# Side chains at a modelled nanobody interface with TusA

The starting design was a nanobody (VHH) of 118 residues, directed against the sulfurtransferase TusA from Alphaproteobacteria. How it sat on the target was uncertain, because modelling gave it no reliable position. All structures and binding outcomes described here were computed, and none was measured.

Target sequence: MQKQLFDFTGLKCPLPVLKARRALKSMAIGQLAEITADDPAAPIDFQHFCETSGHMLEQQSEQDGLFTFLIRKSNE

Starting nanobody: QVQLVESGGGLVQAGGSLRLSCAASRSVSNIHLMGWYRQAPGKQRELVADITTDGITEYADSVKGRFTIARDNAKNTAYLQMNSLKPEDTAVYYCNAETGGYIYEDLWGQGTQVTVSS

A model of the two together, with the target as the first chain:
């Protein structure tokens, strides 16, 4: 599977999004990033990031304050 | 336009050390991340190390234990101490800073050559 895993737990806004932005820059279009974060702001921040960057937020979930985002590299 | 100024590159023998510095203009605000990328001939640019405002660091596996990143927030300056250098570390090293609030932006240096001879 071409999915890449990134653990951004312990980081607070805006760092999870900034590190995801960096990770996506090094990925090929069509690749999938699975990102975990535990900042309560993460769901809002990642939705905004995907809307403004053009990457596709394909799935998000939460379990016990741990958020998981599946983001497809969709733009350069 | 805001610039990052890199210094400290050069030629060094294997096993040696270099210290890179990167200073951002003081007019730059909200620098959240500073770090270093490198690009060797024929390879993609890769993250070497970065550091947050709060001092949280990340390193590429290939440099862990040999490189140390530090940051002076008052001077908007990042430092990369590179010890136990290997020929594989030969690359152009680029400083990067991530800034902004609503829209995030990258600032890049022009790069400094690091050459490690055997």
């Amino acid at each position: 599977m071409q999915k890449q895993l990134f653990d951004f737990t312990g980081l607070k806004c805006p760092l999870p999004v900034l590190k995801a932005r960096r990770a996506l820059k090094s990925m090929a279009i069509g690749q999938l990033a699975e990102i975990t974060a535990d900042d309560p702001a993460a769901p809002i921040d990642f939705q905004h990031f995907c809307e403004t960057s053009g990457h596709m937020l394909e799935q998000q979930s939460e379990q016990d304050g741990l958020f998981t985002f599946l983001i497809r590299k969709s733009n350069e | 336009q805001v610039q990052l100024v890199e210094s400290g590159g050069g030629l060094v023998q294997a096993g040696g050390s270099l210290r890179l510095s990167c200073a951002a203009s003081r007019s730059v605000s909200n620098i959240h991340l500073m770090g270093w990328y490198r690009q060797a001939p024929g390879k993609q640019r890769e993250l070497v190390a970065d550091i947050t405002t709060d001092g949280i660091t990340e390193y590429a596996d290939s440099v862990k234990g040999r490189f140390t990143i530090a940051r002076d927030n008052a001077k908007n300056t990042a430092y990369l101490q590179m010890n136990s250098l290997k020929p594989e570390d030969t690359a152009v090293y680029y400083c990067n800073a991530e800034t902004g609030g609503y829209i995030y932006e990258d600032l890049w240096g022009q790069g400094t050559q690091v050459t490690v001879s055997s």

Residues are numbered sequentially along each chain, without an antibody numbering scheme. Each mutant was built from and compared with the baseline, meaning the best design up to that point.

## 1. Tyr104Met

This replacement exchanged an aromatic ring in CDR3 for a flexible chain. With the baseline unplaced, Tyr104 had no known partners. Following Tyr104Met, predicted binding to the target was reduced. The mutant could not be placed reliably either, so contacts offered no explanation.

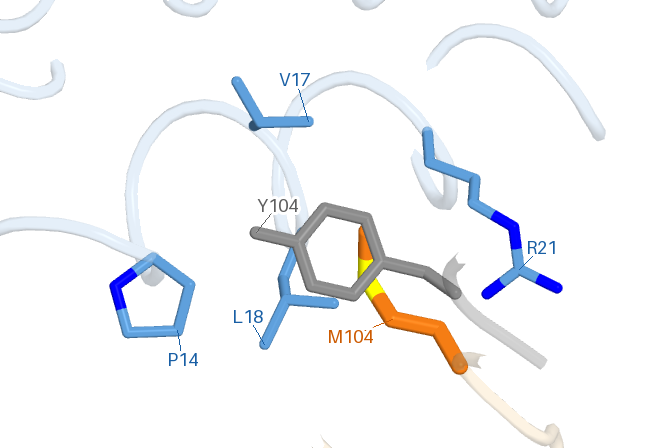
Tyr104Met beside target Pro14, Val17, Leu18 and Arg21, with the old side chain in gray, the new one in orange and target residues in blue. The close-ups each come from a single predicted structure, whose polar contacts are dashed; the text follows the consensus of the predictions, so the two can differ.

## 2. Asp50Glu

Asp50 in CDR2, whose partners were also unknown, was lengthened by one carbon while keeping its charge. Asp50Glu was likely a setback for binding. The position on the target remained uncertain, leaving the cause unclear.

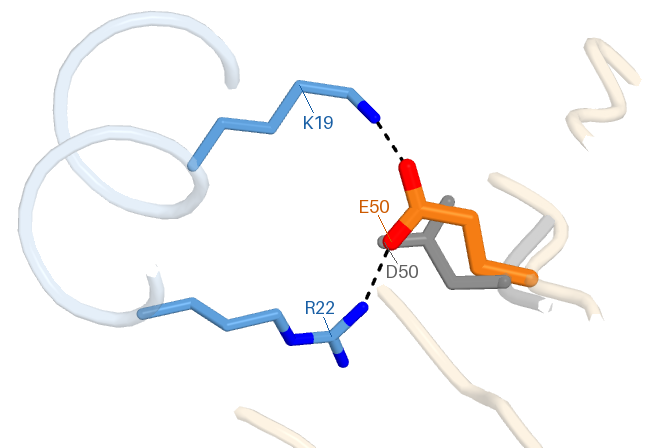
Asp50Glu with target Lys19 and Arg22.

## 3. His32Phe + Leu33Trp + Glu105Phe

Aromatic side chains went into two CDR1 positions and one in CDR3, none with established contacts. Compared with the baseline, this mutant showed a predicted loss of affinity. No dependable binding mode emerged, and the effects of the replacements could not be separated.

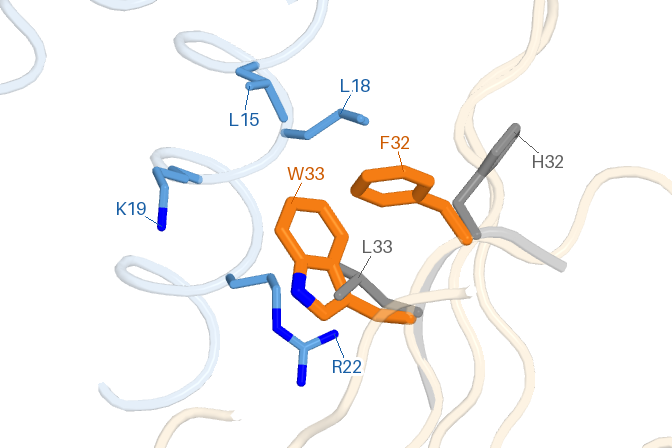
Leu33Trp and His32Phe with target Leu15, Leu18, Lys19 and Arg22, the old binder laid onto the new pose.

## 4. Thr52Ser

Thr52 in CDR2, again without assignable contacts, lost its methyl group but kept its hydroxyl. The result was likely a far better binder than the baseline, and it became the new baseline.

The nanobody now had a well-defined position, with Ser52 against target Leu15. Nearby binder residues covered the target's Leu15 and Leu18, while acidic ones paired with its Lys19, Arg21, Arg22 and Lys25. Threonine's branch may have prevented a close approach to Leu15, although there was no reliable earlier structure to confirm this.

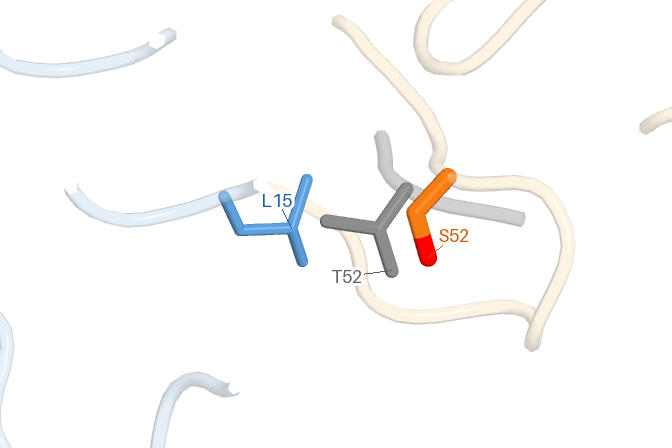
Thr52Ser with target Leu15.

## 5. Leu33Trp

Leu33 in CDR1 rested against target Leu15 and Leu18, and this time it was changed alone. There was reason to expect that Leu33Trp made binding much weaker. The defined binding mode disappeared. Tryptophan is hydrophobic too, but its broad, rigid rings probably did not fit a space that suited leucine.

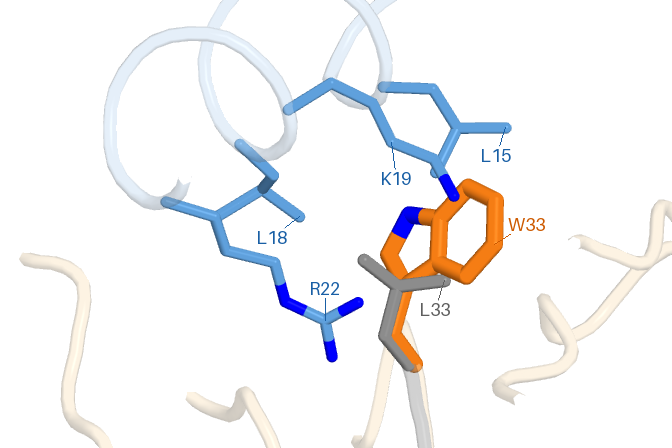
Leu33Trp with target Leu15, Leu18, Lys19 and Arg22, the mutant laid onto the earlier design's pose.

## 6. His32Met

The neighboring His32 lay against target Pro14 and Leu18. Predicted binding with His32Met worsened sharply, and the nanobody could no longer be placed with confidence. Histidine's compact, polar ring may have fitted this spot or supported CDR1 in a way that methionine could not.

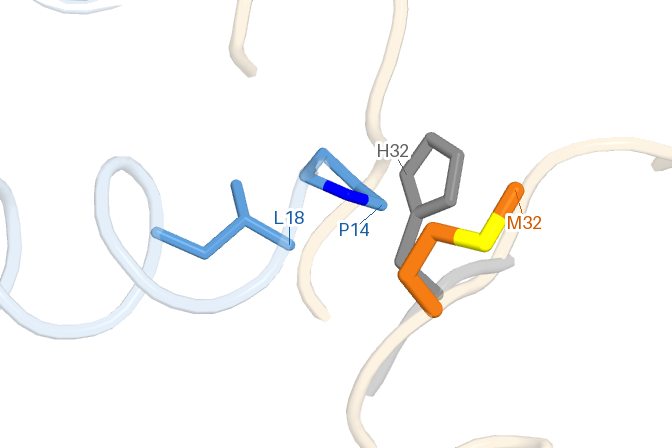
His32Met with target Pro14 and Leu18.

## 7. Asp106Glu

Asp106 in CDR3 formed salt bridges with target Arg21 and Lys25. After it was lengthened to glutamate, modelled binding was reduced.

Glu106 kept the bridge to Lys25 but not to Arg21, and binder Tyr104 lost its packing against that same arginine. Since the charge was unchanged, reach was the likely issue: the shorter acid seemed to hold Arg21 where the tyrosine could also meet it.

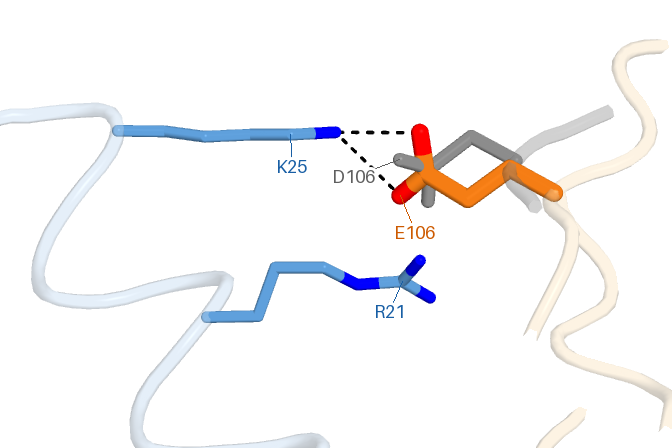
Asp106Glu with target Arg21 and Lys25.

## 8. Leu33Tyr + Asn96Phe + Tyr104Leu

In the baseline, Leu33 met target Leu15 and Leu18, and Asn96 in CDR3 only grazed Arg22. Tyr104 lay across the target's Pro14, Val17, Leu18 and Arg21, and its backbone hydrogen-bonded to Arg21. The combination was likely a major setback for binding.

No reliable placement survived. A large ring at position 33 echoed Leu33Trp, but added bulk at 96 or the missing ring at 104 could equally have contributed.

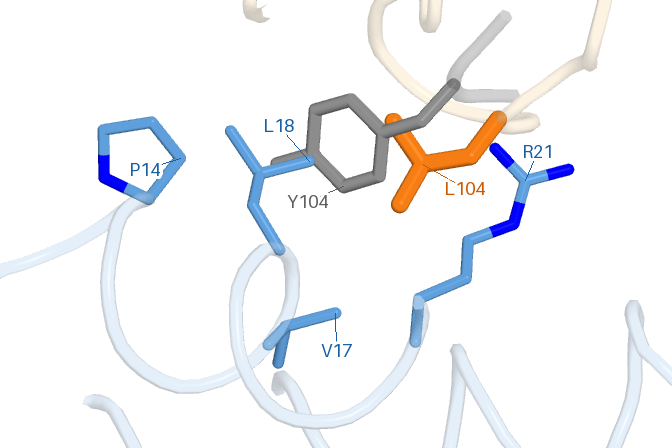
Tyr104Leu with target Pro14, Val17, Leu18 and Arg21.

## 9. Glu98Ile

Glu98 in CDR3 formed salt bridges with target Arg21 and Arg22. Relative to the baseline, the mutant carrying Glu98Ile showed a predicted gain in affinity, and the replacement was carried forward.

Ile98 nestled against target Leu18. The glutamate's bridges were gone, as was the contact between binder Tyr104 and target Pro14. Covering Leu18 was probably worth more than these losses, especially as other binder acids still paired with both arginines. Burying a charge costs its contacts with water, so a salt bridge is not always a net benefit.

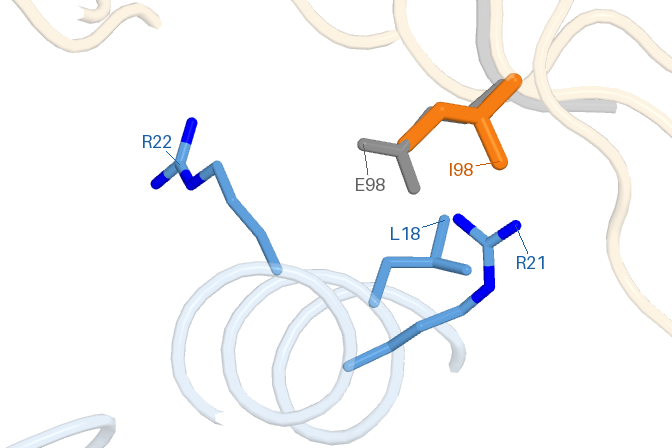
Glu98Ile with target Leu18, Arg21 and Arg22.

## 10. Gly100Leu

Gly100 in CDR3 had no consistent contact with the target. Gly100Leu likely gave a far poorer binder than the baseline.

Leu100 found no lasting partner, and the backbone of binder Tyr102 lost its hydrogen bond to target His48. Glycine permits backbone angles that other residues resist, so it may have mattered by shaping the loop.

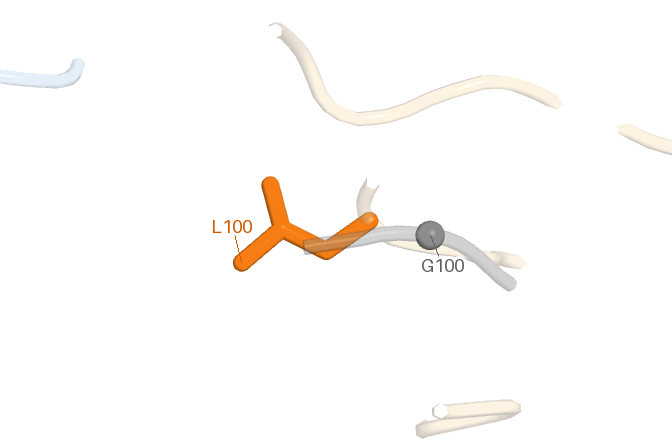
Gly100Leu, with no target residue close enough to be drawn.

## 11. Asp50Glu + Gly100Leu + Tyr104Met

Asp50 formed salt bridges with target Lys19 and Arg22, while Gly100 had no regular partner. Tyr104 contacted target Val17, Leu18 and Arg21, with a backbone hydrogen bond to the last. Together, these replacements were expected to make binding much weaker.

Glu50 kept the bridges and also leaned on Arg22, Leu100 reached target Pro14, and Met104 retained the tyrosine's partners. Binder Leu33, Asn96 and Ile98 even gained interactions with Arg22. The contacts therefore did not explain the decline. Each replacement had fared badly alone, though two of them only in the starting design, and none could be singled out here.

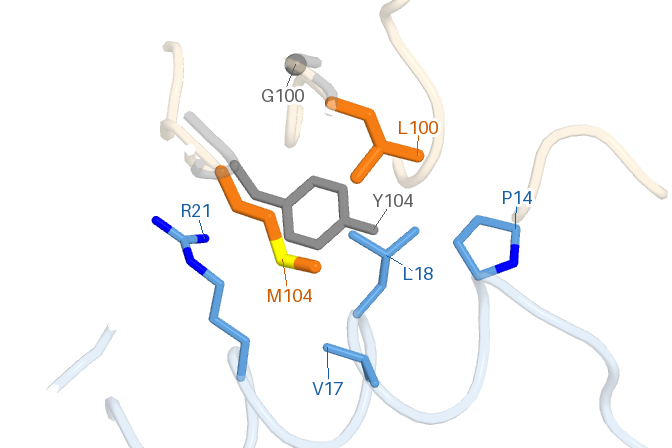
Tyr104Met and Gly100Leu with target Pro14, Val17, Leu18 and Arg21.

## 12. Ile56Arg + Glu58Asp + Ile98Leu

In CDR2, Ile56 touched target Leu15, and Glu58 paired with target Lys19 and Arg22. Ile98 rested on target Leu18. Computed binding with these replacements worsened greatly.

The nanobody lost its defined position. Putting a positive charge beside a leucine on an already basic surface was one plausible cause, but the other replacements were not ruled out.

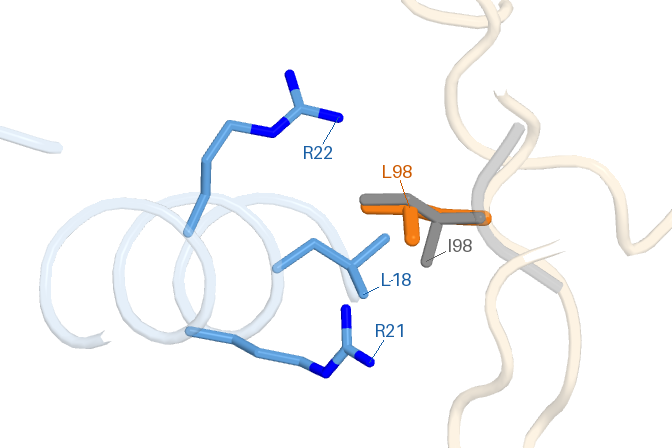
Ile98Leu with target Leu18, Arg21 and Arg22.

## 13. Leu33Thr + Asp50Thr + Ile56Phe

Leu33 covered target Leu15 and Leu18, Asp50 paired with Lys19 and Arg22, and Ile56 adjoined Leu15. Following these replacements, predicted binding was greatly reduced.

The nanobody adopted a different pose. Thr33 lay against the target's Glu58 and hydrogen-bonded to its backbone, Thr50 merely brushed the target's Met56 and Glu58, and Phe56 had no stable partner. Altering the hydrophobic fit and removing an acid at once probably left too little to favor the original arrangement.

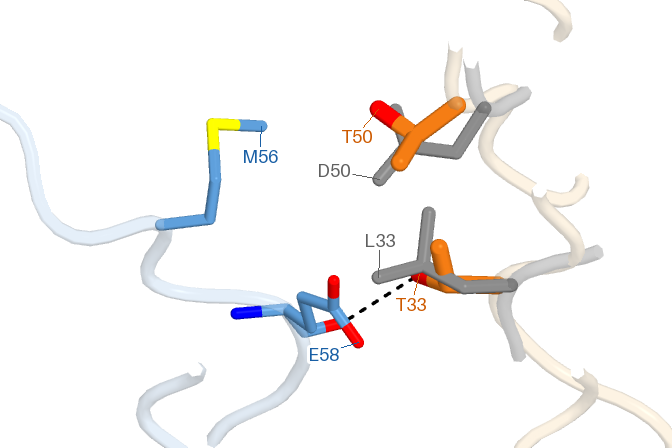
Leu33Thr and Asp50Thr with target Met56 and Glu58, the old binder laid onto the new pose.

## 14. Ser29Phe

Ser29 in CDR1 made no persistent contact with the target. For predicted binding, Ser29Phe was likely a wash, and it was not kept. Phe29 also stayed clear of the target, so its extra hydrophobic surface presumably had nothing to cover.

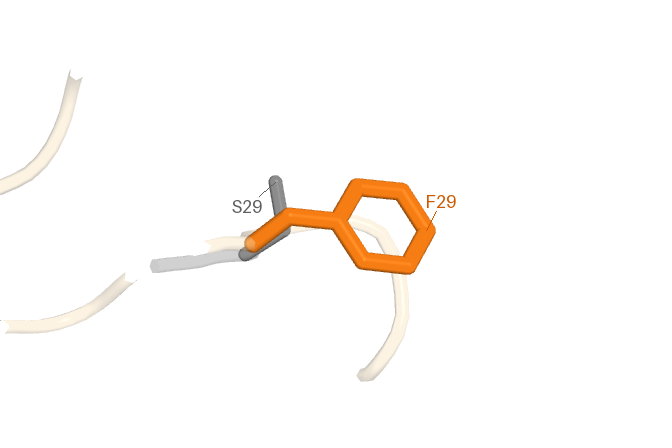
Ser29Phe, with no target residue close enough to be drawn.

## 15. Met34Trp + Asp50Glu + Glu58Asp

Met34 in CDR1 had no regular target partner, whereas binder Asp50 and Glu58 each formed salt bridges with target Lys19 and Arg22. Against the baseline, this mutant showed a predicted gain in affinity, and all three replacements were retained.

Glu50 kept both partners, Asp58 paired only with Lys19, and the backbone of Trp34 hydrogen-bonded to Arg22. Binder Leu33 and Asn96 also engaged Arg22, the latter by a hydrogen bond, and Ile56 reached target Leu11. The combination may have seated Arg22 more snugly, but no single replacement could take the credit. Both acid replacements had appeared in poorer mutants, suggesting that context mattered.

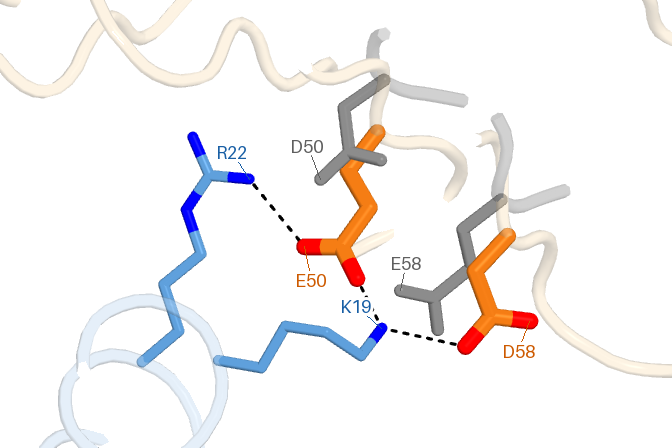
Asp50Glu and Glu58Asp with target Lys19 and Arg22.

## 16. Gly35Asn

Gly35 in CDR1 made only glancing contact with target Arg22. With Gly35Asn, the mutant was likely a poorer binder than the baseline.

Asn35 hydrogen-bonded to Arg22, but binder Leu33 and Trp34 lost their interactions with that arginine, and Ile56 parted from target Leu11. The new side chain probably took up room that Arg22 needed.

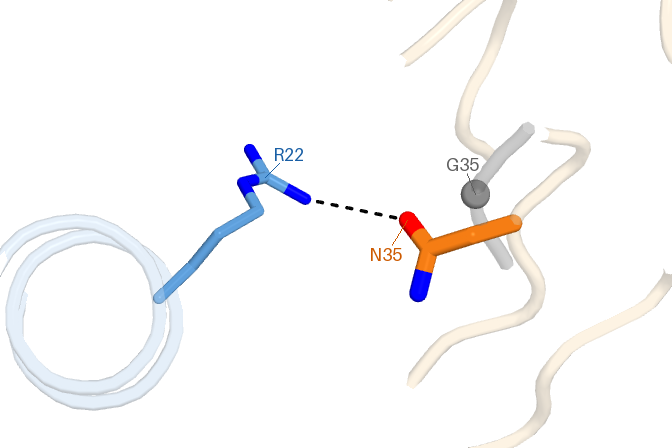
Gly35Asn with target Arg22.

## 17. Gly35Ser

The same glycine at the edge of target Arg22 was replaced with serine. There was reason to expect that this made binding much weaker.

Ser35 only skimmed Arg22. Binder Leu33 lost contact with target Leu15 and Arg22, and the Trp34 backbone bond disappeared again. Even a small side chain seemed disruptive here, and serine lacked the hydrogen bond that may have partly compensated with asparagine.

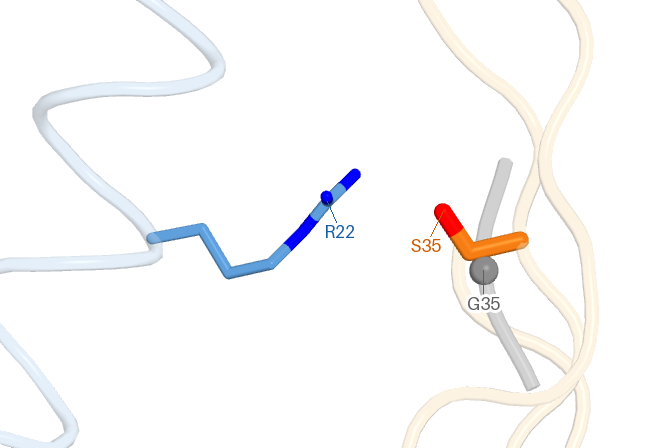
Gly35Ser with target Arg22.

## The final design and what TusA wants from a binder

The best design overall was mutant 15, carrying Met34Trp + Asp50Glu + Thr52Ser + Glu58Asp + Glu98Ile. It had a confidently modelled interface and was predicted to bind far better than the starting nanobody.

Final nanobody: QVQLVESGGGLVQAGGSLRLSCAASRSVSNIHLWGWYRQAPGKQRELVAEISTDGITDYADSVKGRFTIARDNAKNTAYLQMNSLKPEDTAVYYCNAITGGYIYEDLWGQGTQVTVSS

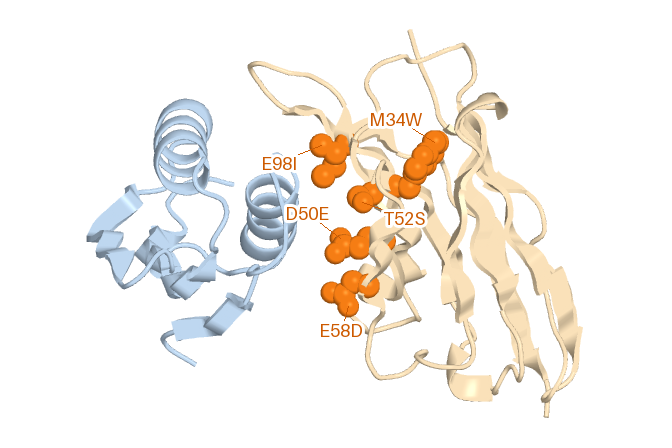
The whole final complex, with the target in pale blue, the binder in pale orange and side chains that differ from the start as orange spheres.

The site was mostly helical, with a hydrophobic patch bordered by positive charges. Over the patch, the predictions favored moderately sized aliphatic side chains: binder Leu33 on target Leu15 and Leu18, Ile56 on Leu11 and Leu15, and Ile98 on Leu18. They preferred a small serine at binder position 52, beside Leu15, and histidine at 32, beside Leu18. Binder Tyr104 spanned target Val17, Leu18 and Arg21, while Tyr102 extended the interface to the target's His48 and Thr52.

Along the charged border, the predictions favored acids of suitable reach: binder Glu50 for target Lys19 and Arg22, Asp58 for Lys19, and Asp106 for Arg21 and Lys25. Target Arg22 was also held by Asn96 and the Trp34 backbone, and flanked by Leu33 and Ile98.

The predictions argued against large rings at binder position 33, methionine at 32, an acid at 98 and a longer acid at 106. They also favored keeping glycine at 35 and 100, where added side chains lowered predicted binding even when they made a new contact.